The target is a bacterial plasmid stabilization system protein.

Target sequence: MTFKDVYILKDAVNDLEDGKIFYDQQELGVGDYFWDSVLADMESLMIHAGIHKKSNALHQMLAKRFPYVIYYEIKNDIVYVVAVLPMRRNPVWIIKKLEERS

Starting nanobody, numbered sequentially along its chain: QVQLQESGGGLVQPGGSLRLSCAASGSDYIYLELGWYRQPPGKQREWVATISLRGKINYADSVKGRFAISRDNAKNTVYLQMNDLKPEDTAVYYCNARGTSLESWGQGTQVTVSS

A model of the two together, with the target as the first chain:
Amino acid sequence: MTFKDVYILKDAVNDLEDGKIFYDQQELGVGDYFWDSVLADMESLMIHAGIHKKSNALHQMLAKRFPYVIYYEIKNDIVYVVAVLPMRRNPVWIIKKLEERS
Amino acid sequence: QVQLQESGGGLVQPGGSLRLSCAASGSDYIYLELGWYRQPPGKQREWVATISLRGKINYADSVKGRFAISRDNAKNTVYLQMNDLKPEDTAVYYCNARGTSLESWGQGTQVTVSS
Repeated sequence: MTFKDVYILKDAVNDLEDGKIFYDQQELGVGDYFWDSVLADMESLMIHAGIHKKSNALHQMLAKRFPYVIYYEIKNDIVYVVAVLPMRRNPVWIIKKLEERS
Repeated sequence: QVQLQESGGGLVQPGGSLRLSCAASGSDYIYLELGWYRQPPGKQREWVATISLRGKINYADSVKGRFAISRDNAKNTVYLQMNDLKPEDTAVYYCNARGTSLESWGQGTQVTVSS
């Protein structure tokens, strides 16, 4: 099934910026690779949305090349990316972040 | 309901400058690609410039070196700085916003370059 579009919420764009900064601090240039890789993963949701694990009304897709989770929801055949968060953060912190956005 | 609103058009002499703005309202999401198109009098709408979410920029050959596109994701706004304007730049300028598939258009703003 193909969806109408993939939209990225402002908070998810901020998450990408945070990740880019983090990876550029580790090694210059890796932040751009992080951004491009995760954005490509998000764009794949045009075809693959809905097949991923769902919890608390959000689907969760593992990023292919980085230890991040892409959280999204589906409304009216449109995919909304709500958050892009590190896999290894405190589970309480993750839950709190998602609740602030729902 | 996303609405795109252009501003900054007007009448300017050849060699002058204008700065167009286009704000997206009514949504909390950020478009993958923002751009400017223009429709000169009696002609088909033509592409001017695009800027991706990460800031990748492309220009039509006719405006390279004279126009500069930028975006402010926090304000969900795209800008077009137009310098060294020429009579052939006269057109209605339209803002465009794209997701992966669907797109939205503004109402247009008139730019007239004349003595």

All structures and effects described here come from computer prediction rather than measurement, and real binding may differ.

Problem: The starting nanobody is the baseline, and its position on the target is too uncertain to assign contacts. What does Tyr29Thr/Leu102Phe, in its CDR1 and CDR3 loops, do?

Solution: The design is a poorer predicted binder. It also lacks a reliable placement, so no contact explains the decline.

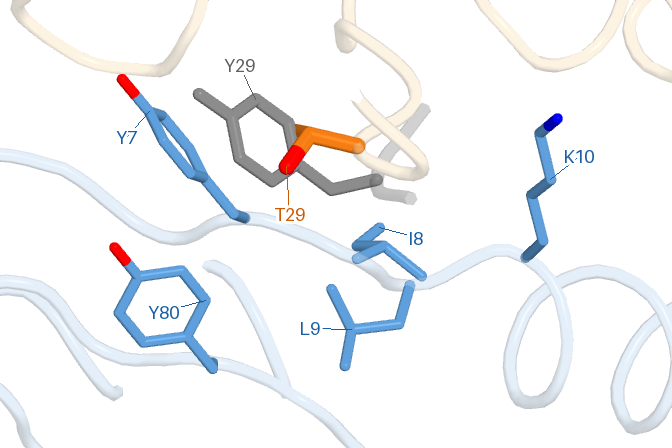
Tyr29Thr is shown with target Tyr7, Leu9 and Tyr80, the old side chain in gray, the new in orange and the target's residues in blue. Here and below, any dashes link polar atoms that lie close in one sampled model; only those that persist from model to model count as bonds in the text.

Problem: Ile30 in CDR1 and Leu102 in CDR3 likewise have no assignable partners. How does Ile30Thr/Leu102Asp fare?

Solution: The pair is predicted to be harmful. Both mutations make a hydrophobic position polar, but with docking still unresolved, the cause is unclear.

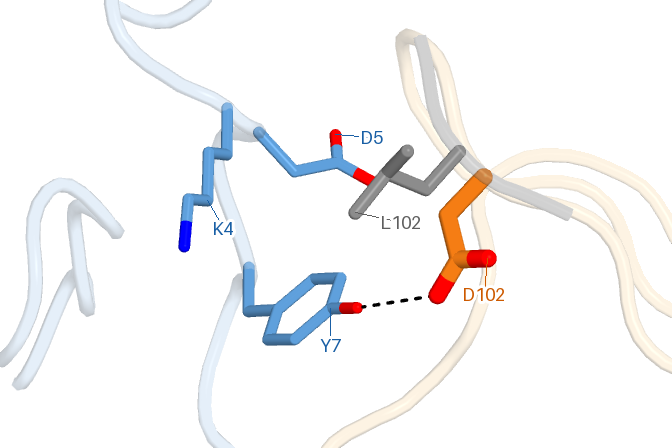
Leu102Asp is shown with target Lys4, Asp5 and Tyr7.

Problem: Ile30Val/Ser101Arg trims a CDR1 side chain and adds a charge to CDR3, both at positions with no established contacts. What follows?

Solution: This is a better predicted binder and becomes the baseline. Val30 forms a backbone-to-backbone hydrogen bond with target Ile8 and rests against target Lys10 and Val13. Arg101 hydrogen-bonds to the backbone of target Phe3, bonds through its own backbone to target Asp5, and lies against target Met46. Together they may anchor both loops along the target's early strand.

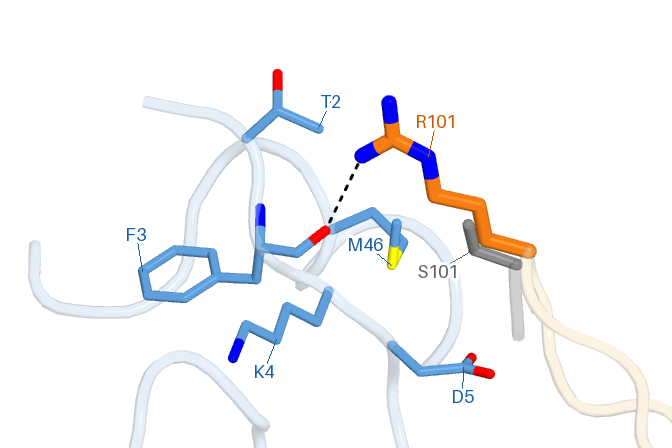
Ser101Arg is shown with target Phe3, Asp5 and Met46.

Problem: Binder Tyr29 lies against target Tyr7, Leu9 and Tyr80. Arg54, in CDR2, contacts target Asp32 and Trp35 and forms salt bridges with target Asp32 and Asp36. What is the effect of Tyr29Gly/Arg54Ser?

Solution: It is predicted to be very harmful, and the binding mode becomes uncertain. Removing a ring and a charged side chain together probably gives up too much contact.

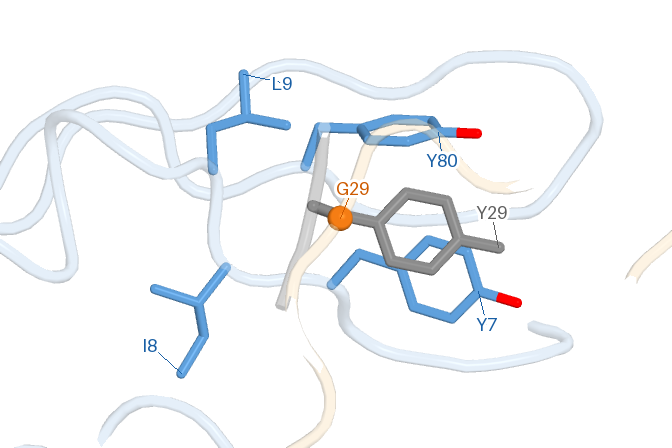
Tyr29Gly is shown with target Tyr7, Leu9 and Tyr80.

Problem: Binder Arg54 pairs with target Asp32 and Asp36, while Arg101 touches target Phe3, Asp5 and Met46. How does Arg54Lys/Arg101Tyr compare?

Solution: A poorer predicted binder results, with no dependable placement. Lysine keeps the charge, but both mutations remove arginine's flat hydrogen-bonding group, and either could be responsible.

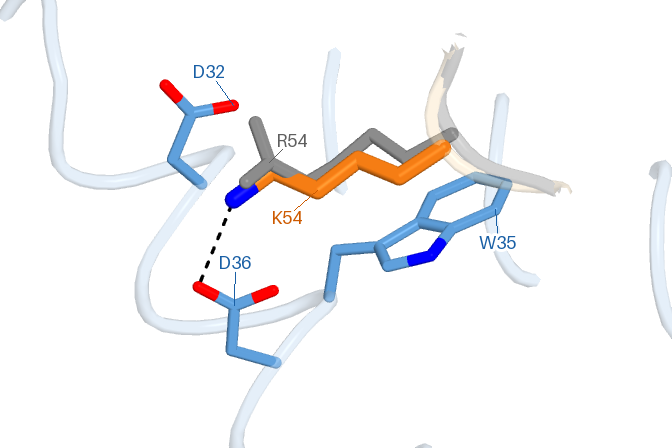
Arg54Lys is shown with target Asp32, Trp35 and Asp36.

Problem: Asp28, in CDR1, makes a backbone-to-backbone hydrogen bond with target Lys10, and binder Arg54 faces target Asp32, Trp35 and Asp36. What does Asp28Trp/Arg54Asp do?

Solution: The design is a much poorer predicted binder and no longer docks convincingly. The target's aspartates plausibly repel Asp54, though the bulky Trp28 may also interfere.

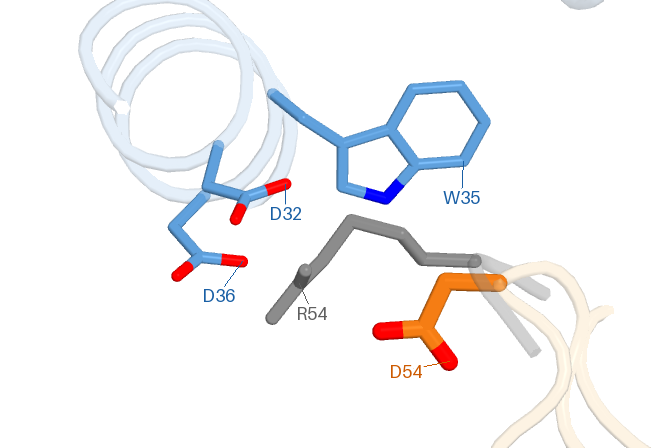
Arg54Asp is shown with target Asp32, Trp35 and Asp36.

Problem: Asp28Met/Arg54Glu replaces the same binder residues, which meet target Lys10 and the acidic patch around target Trp35, respectively. What happens with these flexible side chains?

Solution: This pair, too, is predicted to be very harmful, leaving the placement uncertain. Charge repulsion at position 54 again fits, but both acidic variants also lose Asp28, so the causes cannot be separated.

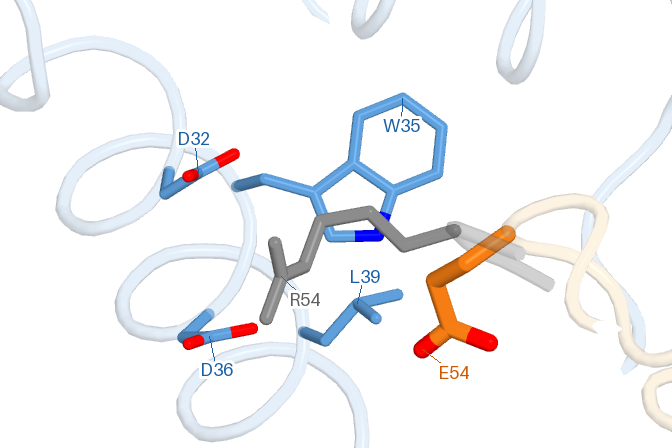
Arg54Glu is shown with target Asp32, Trp35 and Asp36.

Problem: Binder Tyr29 covers target Tyr7, Leu9 and Tyr80, and Leu53, in CDR2, sits against target Val13 and Trp35. How does Tyr29Val/Leu53Ala fare?

Solution: It gives a far poorer predicted binder with no clear binding mode. Shrinking both side chains probably leaves hydrophobic target surface uncovered.

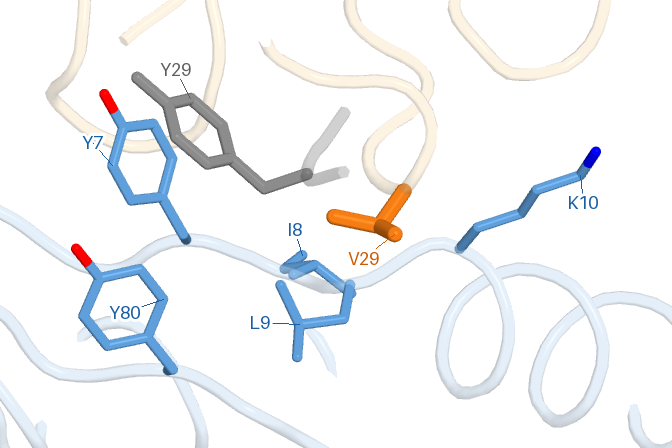
Tyr29Val is shown with target Tyr7, Leu9 and Tyr80.

Problem: Tyr29Leu/Arg54Ser replaces the binder's ring beside target Tyr7, Leu9 and Tyr80, and its charge beside target Asp32 and Asp36. What is the result?

Solution: The pair is predicted to be harmful, and docking is again unresolved. The loss is smaller than with Tyr29Gly/Arg54Ser, which differs only at position 29, suggesting that leucine preserves some packing that glycine cannot.

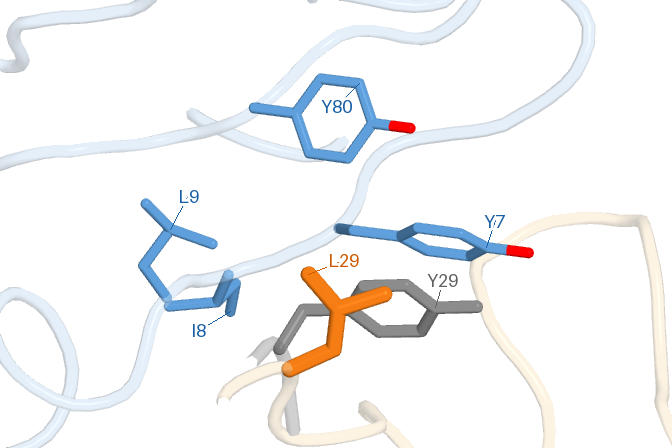
Tyr29Leu is shown with target Tyr7, Leu9 and Tyr80.

Problem: In CDR3, Arg98 has no consistent target partner. Thr100 hydrogen-bonds to target Asp5 and the backbone of target Val6, and touches target Glu43 and Met46. What does Arg98Lys/Thr100Lys do?

Solution: It makes a better predicted binder, and both mutations enter the baseline. Lys100 keeps a backbone bond to target Asp5 and contact with target Met46, and forms a salt bridge with target Glu43. That may offset the loss of threonine's other hydrogen bonds and of the one from binder Ala74 to target Lys10. Lys98 has no lasting contact.

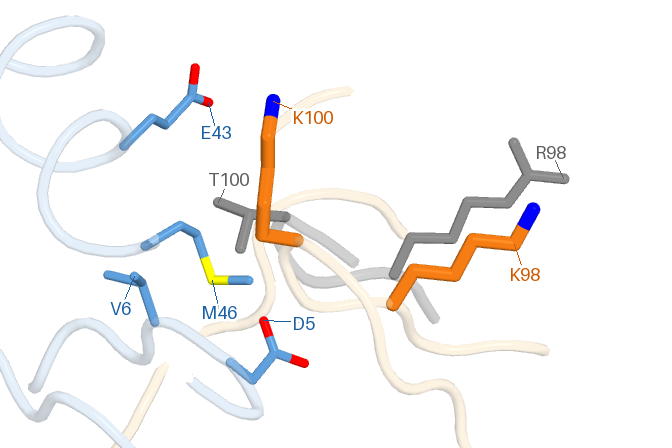
Thr100Lys and Arg98Lys are shown with target Asp5, Glu43 and Met46.

Problem: Binder Tyr29 touches target Tyr7, Leu9 and Tyr80, while Leu102 lies against target Asp5 and bonds to it through the backbone. How does Tyr29Phe/Leu102Val compare?

Solution: The design is a poorer predicted binder. Phe29 keeps target Tyr7 and Leu9 but loses Tyr80, Val102 retains leucine's contacts, and binder Ala74 regains its bond to target Lys10. Slightly reduced packing may matter, but these differences explain little.

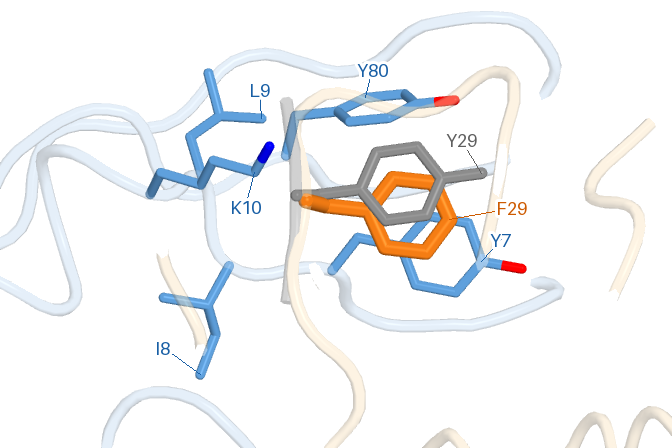
Tyr29Phe is shown with target Tyr7, Leu9 and Tyr80.

Problem: Gly99, in CDR3, only grazes target Asp5 and Tyr7. Binder Lys100 bonds to target Asp5, touches target Met46 and pairs with target Glu43. What is the effect of Gly99Asn/Lys100Ile?

Solution: The mutations are predicted to be helpful and join the baseline. Asn99 settles against target Asp5 and Tyr7 and hydrogen-bonds to the backbone of target Val6. Ile100 keeps the backbone bond to target Asp5 and fits against target Val6, Glu43 and Met46. Binder Ala74 recovers its bond to target Lys10. A closer fit apparently outweighs the lost salt bridge.

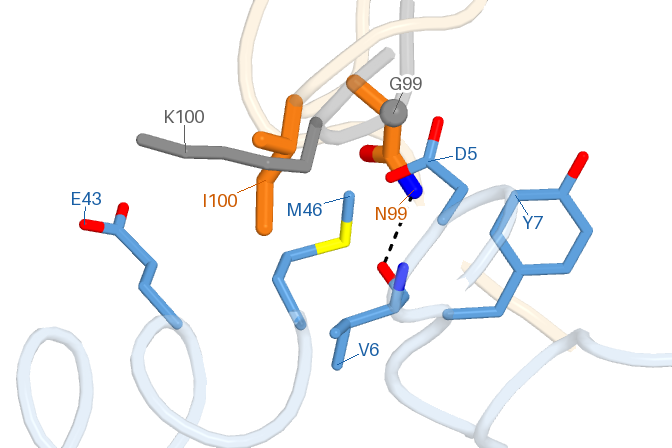
Lys100Ile and Gly99Asn are shown with target Asp5, Val6, Tyr7, Glu43 and Met46.

Problem: Neither Tyr31 in CDR1 nor Ile57 in CDR2 holds a persistent contact with the target. How does Tyr31Pro/Ile57Thr fare?

Solution: A better predicted binder emerges and becomes the baseline. Neither new residue engages the target consistently, although binder Val30 gains contact with target Lys10 and binder Tyr29 loses target Leu9. Proline might stiffen CDR1 in a useful shape, but the contacts do not explain the gain.

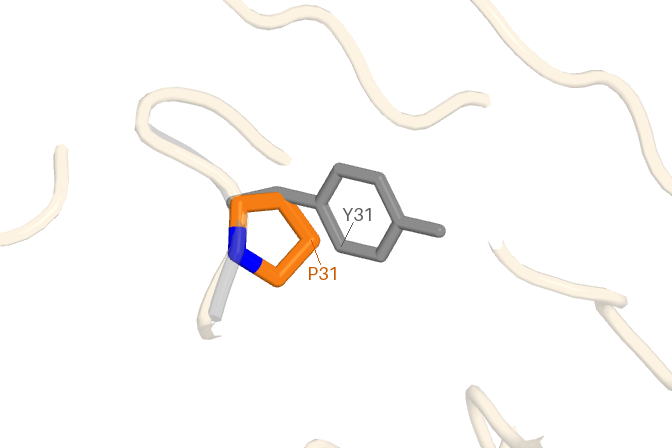
Tyr31Pro is shown, with no target residue close enough to be drawn.

Problem: Leu32, in CDR1, rests on target Ile8. Binder Ile100 bonds to target Asp5 and touches target Val6, Glu43 and Met46. What does Leu32Phe/Ile100Arg do?

Solution: The combination is predicted to be harmful. Phe32 additionally reaches target Leu39 and Glu43, while Arg100 forms a salt bridge with Glu43 but leaves target Val6. Binder Arg101 picks up target Lys4, and binder Asn99 loses a hydrogen bond it makes to target Asp5 in the baseline. The larger side chains may crowd each other and disturb CDR3.

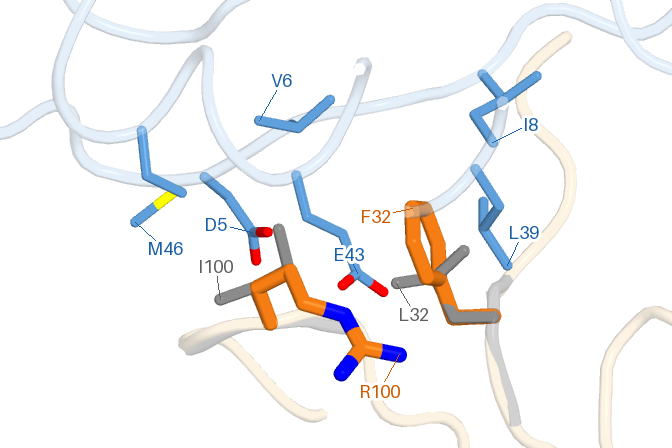
Ile100Arg and Leu32Phe are shown with target Val6, Ile8, Leu39 and Glu43.

Problem: Binder Tyr29 now contacts only target Tyr7, and Ile100 sits among target Asp5, Val6, Glu43 and Met46. How does Tyr29Ile/Ile100Tyr compare?

Solution: It is predicted to be harmless, with no clear gain, so the baseline stays. Ile29 touches target Tyr7 and Tyr80. Tyr100 keeps target Asp5, Val6 and Glu43, exchanges Met46 for Met42, and hydrogen-bonds to the backbone of target Leu39. Both positions seem to accept alternative hydrophobic shapes.

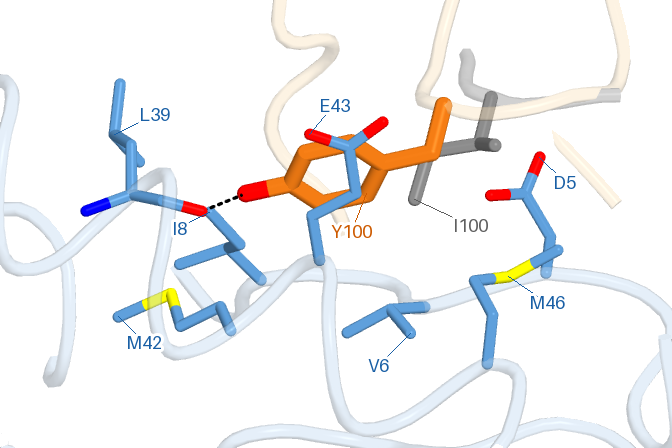
Ile100Tyr is shown with target Val6, Leu39, Met42 and Glu43.

Problem: Binder Pro31 has no regular target partner. Asn99 lies against target Asp5 and Tyr7, hydrogen-bonding to Asp5 and the backbone of target Val6. What follows from Pro31Tyr/Asn99Gly?

Solution: The design is a much poorer predicted binder. Gly99 merely brushes target Asp5 and Tyr31 makes no lasting contact, though binder Tyr29 gains target Leu9 and binder Leu102 gains target Lys4. Losing asparagine's hydrogen bonds is a likely cause, and losing proline may contribute.

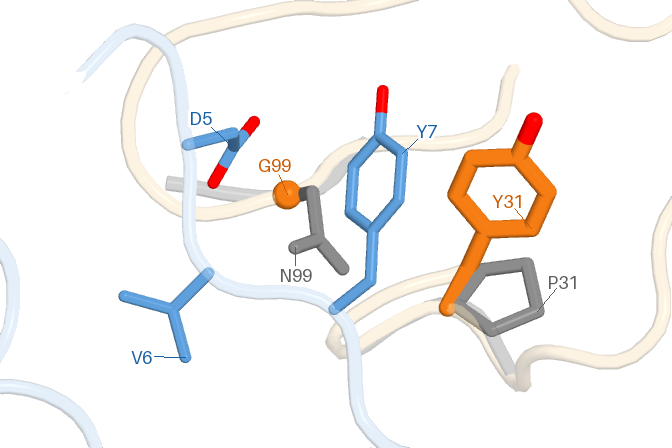
Asn99Gly and Pro31Tyr are shown with target Asp5, Val6 and Tyr7.

Problem: Binder Leu53 fits against target Val13 and Trp35, and Leu102 touches and bonds to target Asp5. What is the effect of Leu53Phe/Leu102Met?

Solution: The pair is predicted to be very harmful, and the nanobody shifts. Phe53 trades target Trp35 for Glu17, Met102 adds target Tyr7, and binder Arg54 meets the like-charged target Lys20. Binder Asn99 bonds to the backbone of target Ile8, but hydrogen bonds from binder Val30, Ala74 and Asn99 to target Ile8, Lys10 and Asp5, respectively, disappear. Phenylalanine may be too bulky for leucine's place.

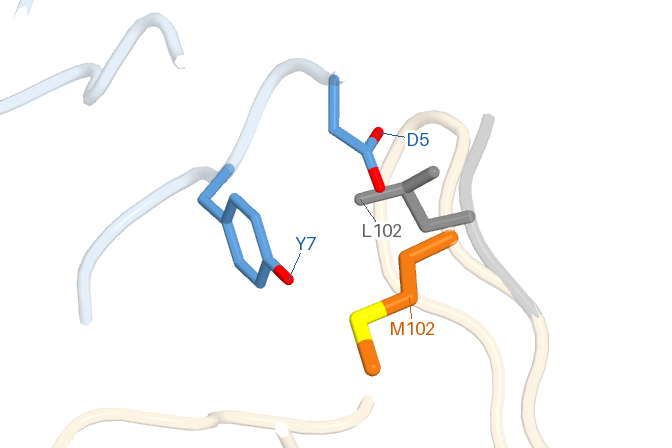
Leu102Met is shown with target Asp5 and Tyr7, the old binder laid onto the new pose.

Problem: Binder Tyr29 touches target Tyr7, while Arg54 lies against target Trp35 and pairs with target Asp32 and Asp36. How does Tyr29Ile/Arg54Asn fare?

Solution: These mutations are predicted to be harmless, offering no real advantage, and the baseline is unchanged. Ile29 keeps target Tyr7. Asn54 keeps target Trp35 and hydrogen-bonds to target Lys20 and Asp32, and binder Asn73 gains target Val13. Neutral hydrogen bonds can apparently replace the salt bridges in this baseline.

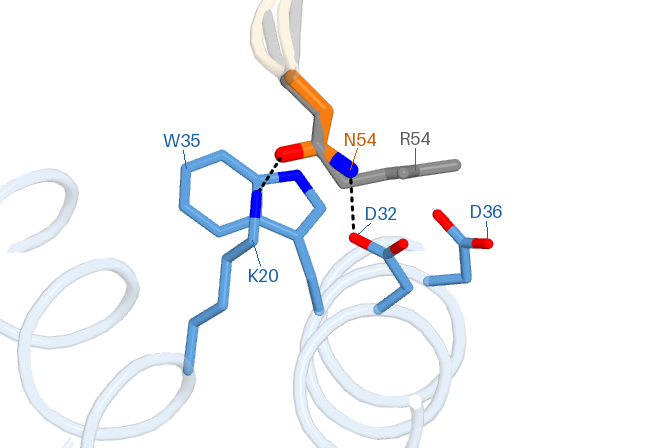
Arg54Asn is shown with target Lys20, Asp32, Trp35 and Asp36.

The best design carries Ile30Val/Tyr31Pro/Ile57Thr/Arg98Lys/Gly99Asn/Thr100Ile/Ser101Arg. It is a far better predicted binder than the starting nanobody, with a confidently modelled interface.

Final sequence: QVQLQESGGGLVQPGGSLRLSCAASGSDYVPLELGWYRQPPGKQREWVATISLRGKTNYADSVKGRFAISRDNAKNTVYLQMNDLKPEDTAVYYCNAKNIRLESWGQGTQVTVSS

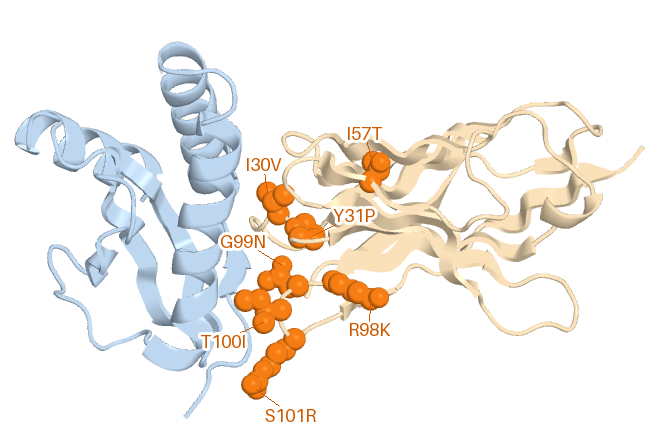
The final complex shows the target in pale blue and the binder in pale orange, with side chains that differ from the start as orange spheres.

The predictions favor a binder that hydrogen-bonds along the target from Asp5 to Lys10. The backbones of binder positions 100 to 102 engage target Asp5, and those of 28, 30 and 74 engage target Ile8 or Lys10. Asn99 adds bonds to target Asp5 and Val6, and Arg101 reaches target Thr2 and Met46.

Around these bonds, well-fitted hydrophobic side chains are favored: tyrosine or isoleucine at binder position 29 against target Tyr7, valine at 30 against Val13, leucine at 32 against Ile8, leucine at 53 between Val13 and Trp35, and isoleucine or tyrosine at 100 beside Val6. Binder position 54 suits arginine or asparagine, which can both touch target Trp35 and bond to Asp32. Pro31 and Leu102 are worth keeping.

The predictions disfavor acidic residues at binder position 54, glycine at 29 or 99, a much smaller or larger residue at 53, and added salt bridges that cost close packing. Because every design changes a pair of residues, these preferences for individual positions remain inferences.